A minibinder against a putative Se/S carrier protein-like domain

An arginine projecting from a helix was the most distinctive residue of this site on the target, a putative Se/S carrier protein-like domain-containing protein from Eubacteriales. All structures, and every gain, loss or lack of change described here, were computed rather than measured.

Target sequence: MPEYVVLFYTHSGAIKFDRKAKKKGCRAELMPVPRKLSSNCGVSAKIQLDGSIHELIDDEIEKIYLICEKEYQLTYSHE

Starting binder, 72 residues: QIIVEFDEKTNTLFARSLNKDEKVEFSFYYDEDDDVFDALLIVVSPKGEILKVYTVEYDELIKAGGKIIINQ

Computed backbone of the complex, before any changes:
């Protein structure tokens, strides 16, 4: 099952994402942004899901990385 | 351990760590669609590094009698 790290512009965006994930039956873990990555607010979410993470994207999400074999692959970046 | 309390007298949410070196900061989110209120708790080291992140839903806090303890 694919695992992602989601980065946010604001703390509110992180909480909003956590709630959206719950509504879709997914469990997100809010955590500090991993040291290899950086974001505007310092809070990130880790999430596993079978499907498109695109259904969870909103304007508060800065970037999304796929976790692959201990590496981060950028899969989404807000314009 | 993180202690979270709602003081009905002041209508105020308090959060603190039993570890004296840690500070707990929080941000709030109101979900208009579900009419729920959440707090994001951010545990910060003396150097300003974010160590851990938690959420607390207002309704869950009230159901618990206005106080919950989060084990780190």
């Amino acid at each position: 099952m694919p695992e992602y790290v989601v980065l946010f512009y604001t703390h509110s965006g992180a909480i909003k994402f956590d709630r959206k994930a719950k509504k879709k039956g997914c469990r997100a873990e809010l955590m500090p942004v991993p040291r290899k990555l950086s974001s505007n607010c310092g809070v990130s979410a880790k999430i596993q899901l079978d499907g498109s993470i695109h259904e969870l994207i909103d304007d508060e999400i800065e970037k999304i990385y796929l976790i692959c074999e201990k590496e981060y692959q950028l899969t989404y970046s807000h314009e | 351990q993180i202690i979270v309390e709602f003081d009905e007298k002041t209508n105020t949410l308090f959060a603190r760590s039993l570890n004296k070196d840690e500070k707990v900061e929080f941000s709030f989110y109101y979900d208009e669609d579900d009419d729920v209120f959440d707090a994001l708790l951010i545990v910060v080291s003396p150097k300003g590094e974010i160590l851990k992140v938690y959420t607390v839903e207002y309704d869950e806090l009230i159901k618990a009698g206005g106080k919950i303890i989060i084990n780190q």

That arginine, target R19, formed salt bridges with binder D31, D34, D38 and E57. Nearby, binder Y29 and L40 lay against target I15, while binder V53 met target L30, M31 and V43. Every edit below was made to the binder, each time starting from the working design, the best one so far.

Trial 1. Y29F, L40W, I50F and K52T together were predicted to impair binding severely. The variant could not be placed reliably on the target. Binder L40 had rested against target H11 and I15, where tryptophan may have been too bulky, but no edit could be singled out. The starting sequence remained the working design.

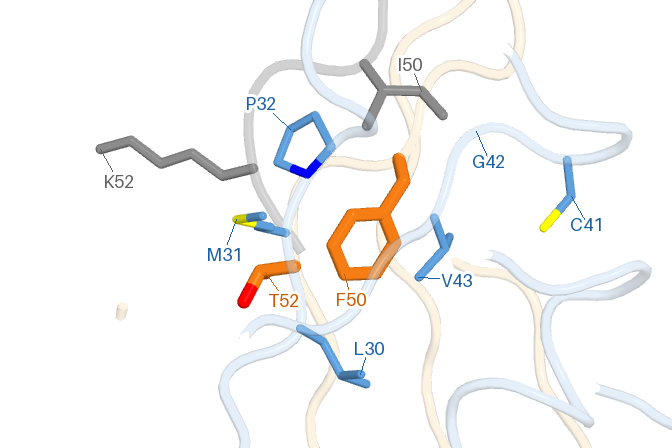
I50F and K52T near target L30, M31, P32 and V43, with old side chains gray, new ones orange and target residues blue. The close-ups each come from a single predicted structure, whose polar contacts are dashed; the text goes by what most predictions agree on, which may be fewer bonds.

Trial 2. With D34S, D38L, L40I and I50L, predicted affinity was far lower, and the set was dropped. No dependable binding geometry emerged. Binder D34 had paired with target R19 and K23, and binder D38 with R19, so removing both charges may have contributed.

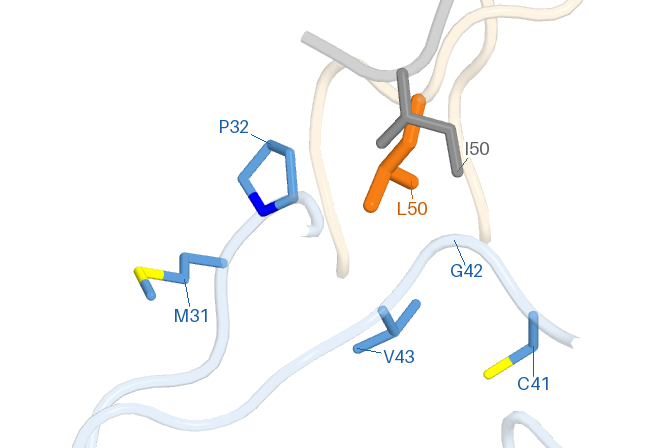
I50L beside target M31, P32, C41, G42 and V43.

Trial 3. L18I, I42L, L51V and I68V left predicted affinity about the same and were not kept. Binder positions 18 and 68 made no lasting target contact, and position 51 only grazed target P32. Position 42 loosened its contact with target H11 at no evident net cost.

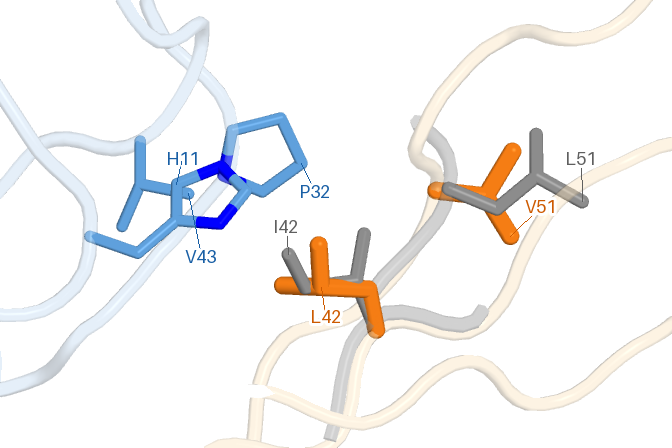
I42L and L51V with target H11, P32 and V43.

Trial 4. F37Y was expected to make little difference and was not adopted. Neither ring engaged the target. A salt bridge between binder E49 and target R35 disappeared, which suggested that this pair mattered little.

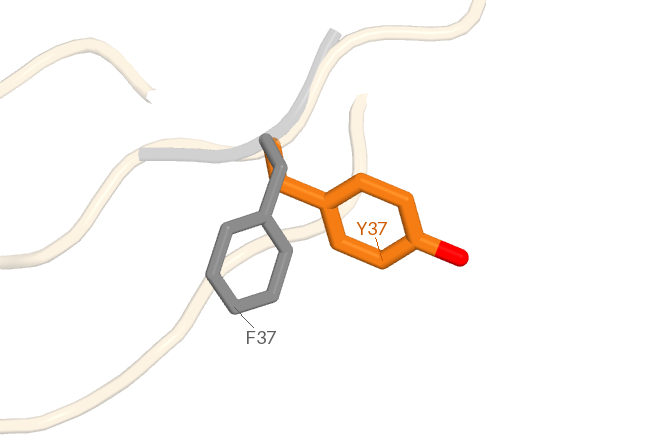
F37Y, with no target residue near enough to draw.

Trial 5. A39Y, L40Y, L51Y and V53F were expected to hurt greatly, and the working design stood. No credible complex was obtained. Binder L40 and V53 already sat against the target, so larger aromatic rings there may have crowded the interface.

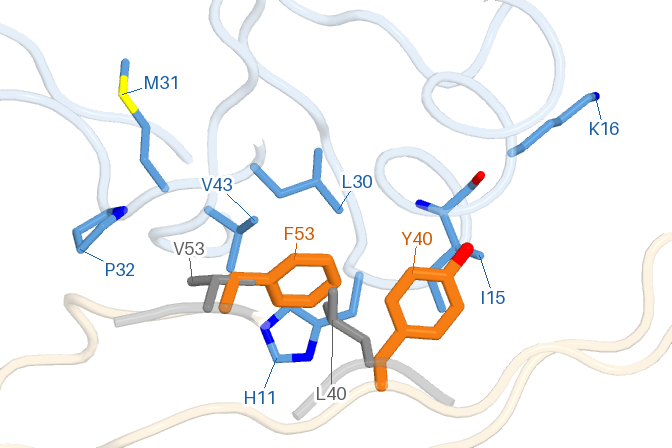
V53F and L40Y laid onto the earlier pose, near target H11, I15, L30, M31 and V43.

Trial 6. Y29E, F37Y, I50P and K52E were predicted to improve binding, and all four entered the working design. Binder Y29 had stretched across target S12, I15, K16 and R19, whereas E29 lay against H11, S12 and I15. Binder P50 kept contact with target P32 but gave up G42, and positions 37 and 52 stayed peripheral. Elsewhere, binder E32 gained a salt bridge to target K16 and binder V53 reached target P32, although binder D31 lost its bridge to target K23. Extra negative charge may have suited this basic surface, but the credit belonged to the set.

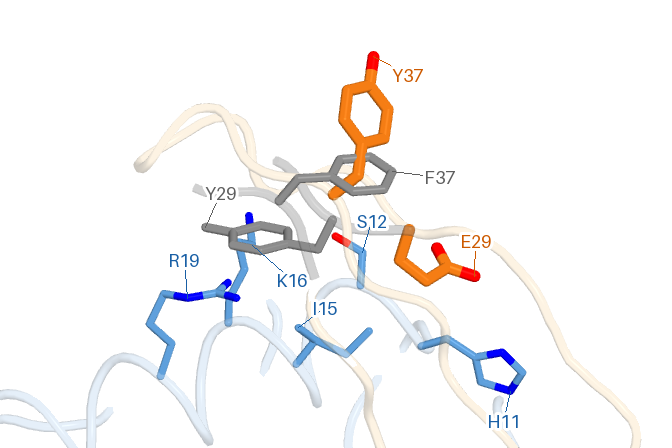
Y29E and F37Y with target H11, S12, I15, K16 and R19.

Trial 7. D38A gave a much higher predicted affinity and was carried forward. The aspartate had touched target I15 and formed a salt bridge with target R19; alanine kept only the I15 contact. Meanwhile, binder D31 settled against R19, binder D34 gained a bridge to it, and binder E32 came to rest on target K16. A small nonpolar group probably suited I15 better than a carboxylate, which is costly to strip of water, while neighbouring acids could still satisfy the arginine.

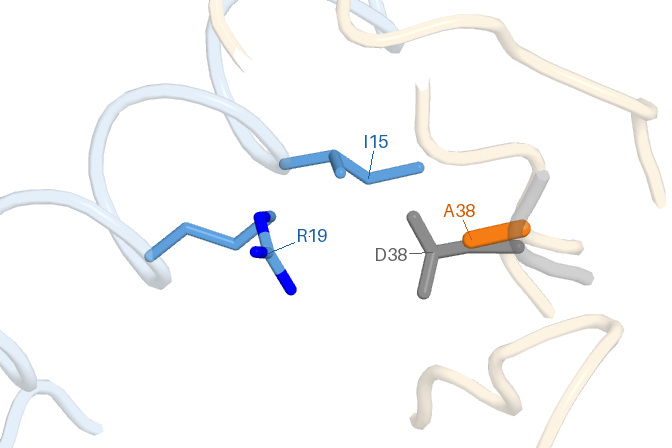
D38A beside target I15 and R19.

Trial 8. D34E, V36E, P50E and E52V were expected to reduce affinity sharply and were discarded. Binder E34 kept the bridge to target K23 but lost target R19, and binder E36 only skimmed the arginine that valine had rested against. Looser contact with R19 was a plausible cause, and new backbone hydrogen bonds to target S12 and R19 did not compensate.

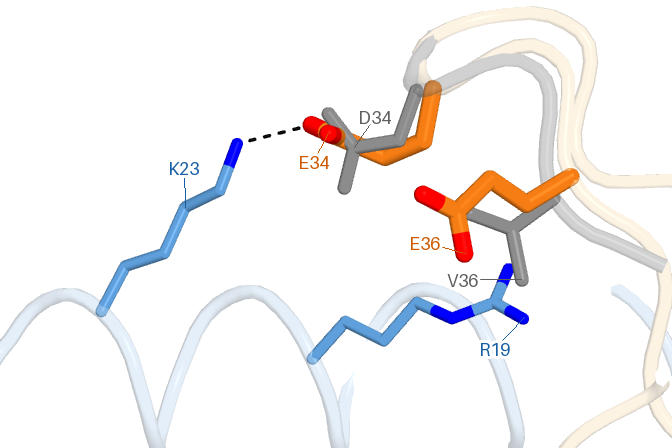
D34E and V36E with target R19 and K23.

Trial 9. After A38F, predicted affinity was lower, so alanine stayed. The ring reached both target I15 and R19, but binder D34 and V36 no longer packed against R19, and binder E29 lost its packing with target S12. The larger side chain apparently gained contact at its neighbours' expense.

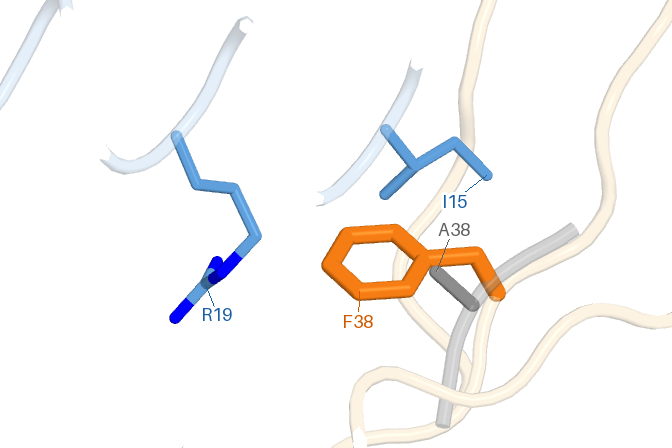
A38F beside target I15 and R19.

Trial 10. D33Y was predicted to impair binding greatly and was rejected. Binder D33, in a loop, had only brushed target K16, and tyrosine made no stable contact. Binder D31 lost packing against target K16 and R19, though binder E29 gained polar bonds to target S12 and K16. The direct contacts did not explain so large a loss; the aspartate may have supported the loop's shape or charge.

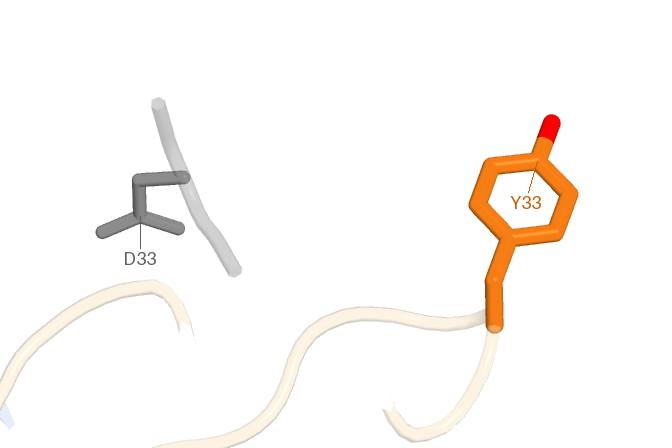
D33Y with the old binder laid onto the new pose and no target residue near enough to draw.

Trial 11. E29Q, Y30F, A38K and P50L made predicted affinity far lower, and none was retained. The binder's placement became uncertain. Lysine at position 38 would have put a long, positive side chain by target I15 and R19, a possible cause that this combination could not isolate.

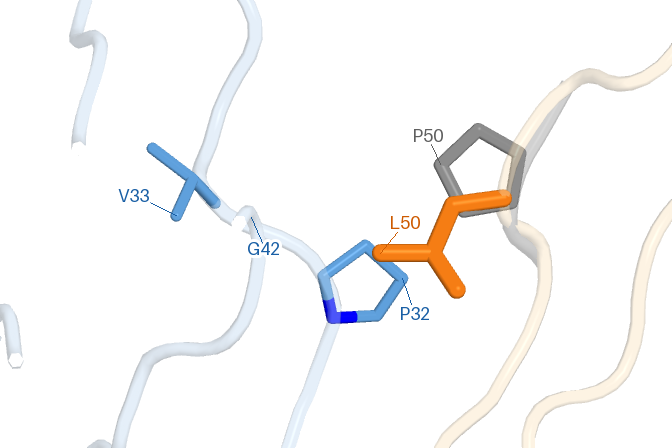
P50L laid onto the earlier pose, near target P32, V33 and G42.

Trial 12. E57G was expected to hurt badly, so glutamate remained. Its salt bridge to target R19 vanished, and the binder shifted on the target. The bridge may have anchored the orientation, although glycine could also have loosened the strand that carried it.

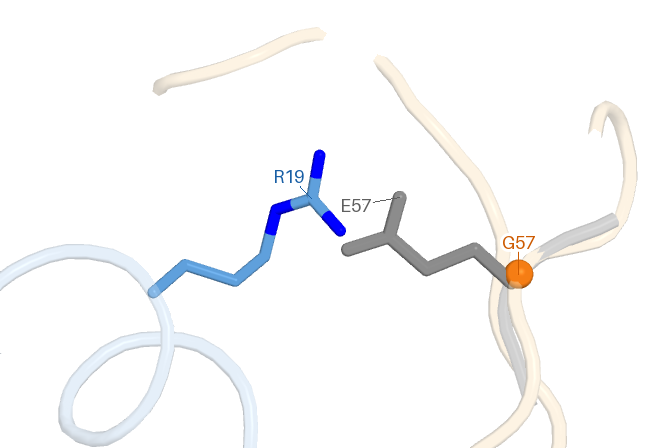
E57G beside target R19.

Trial 13. For E32K, A38R, I42A and T55S, the prediction was much lower affinity, and the working design was unchanged. No trustworthy arrangement was found. Binder E32 had paired with target K16, and position 38 lay near target R19, so charge repulsion was a reasonable suspicion.

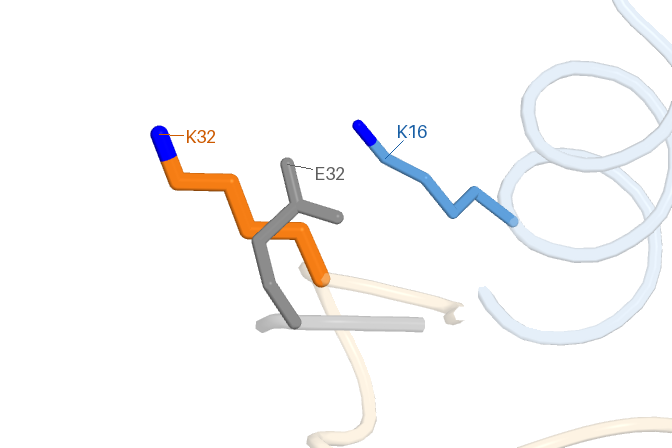
E32K laid onto the earlier pose, beside target K16.

Trial 14. V36W, P50V, V53I and E57Y were expected to reduce affinity greatly and were set aside. The binder docked differently: positions 36 and 57 both left target R19, and position 50 moved from target P32 to I15, L30 and R19. These new contacts reflected a rearranged complex and said little about any single edit.

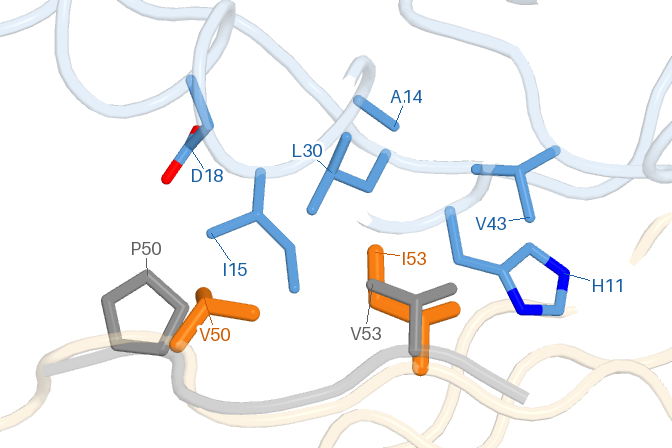
V53I and P50V with the old binder laid onto the new pose, near target H11, I15, L30 and V43.

Trial 15. E29L was predicted to impair binding severely and was not kept. Leucine still met target H11 and I15 but lost S12, and binder E32 stopped packing against target K16. Glutamate may have better matched this partly polar, positively charged patch, though the contact changes were modest for such a drop.

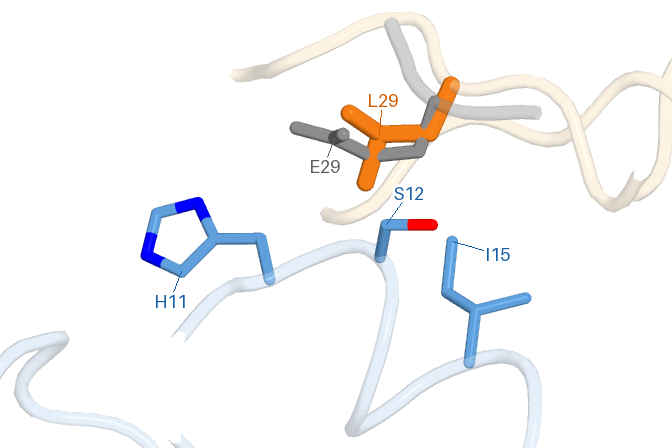
E29L with target H11, S12 and I15.

Trial 16. L51V left predicted affinity essentially unchanged, and leucine was retained. Either side chain made only glancing contact with target P32. Binder E32 lost its packing against target K16 here too, so that loss alone was unlikely to explain trial 15.

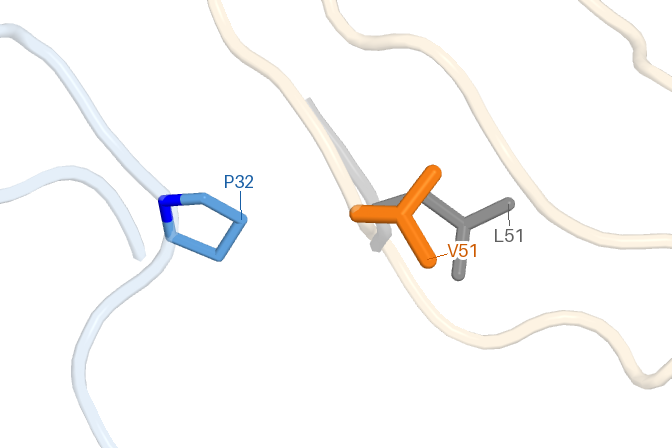
L51V beside target P32.

The best design overall came from trial 7. It carried Y29E, F37Y, D38A, I50P and K52E, with a confidently modelled interface and far higher predicted affinity than the start.

Final binder: QIIVEFDEKTNTLFARSLNKDEKVEFSFEYDEDDDVYAALLIVVSPKGEPLEVYTVEYDELIKAGGKIIINQ

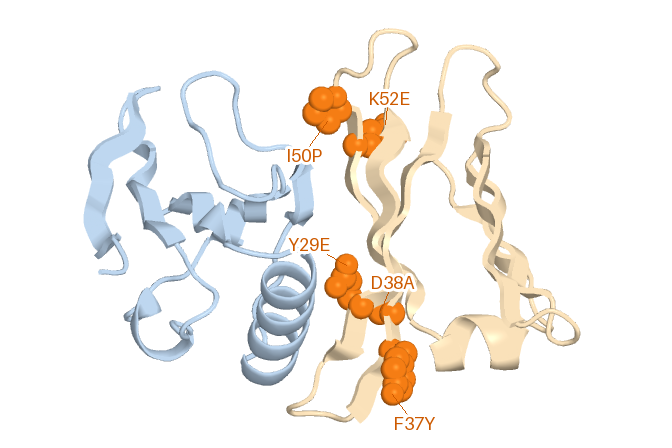
The whole final complex, with the target pale blue, the binder pale orange and side chains that differ from the start as orange spheres.

The predictions favored a binder that met target K16, R19 and K23 with acidic side chains at positions 31, 32, 34 and 57, with V36 lying against the arginine. Single edits supported keeping binder E57, E29 beside target H11 and S12, and D33 despite its scant direct contact. Acid was not preferred everywhere: at position 38, facing target I15, small nonpolar alanine did better than either aspartate or phenylalanine.

The favored interface also included a hydrogen bond from binder S27 to target H11 and compact nonpolar packing, with binder L40 against target H11, I15 and V43, binder P50 against target P32, and binder V53 against target L30, M31, P32 and V43. None of these positions was edited alone. The predictions disfavored combinations that put large aromatics at binder positions 36, 40 or 53, placed positive charges at 32 or 38, or loosened the hold of D34 and V36 on target R19.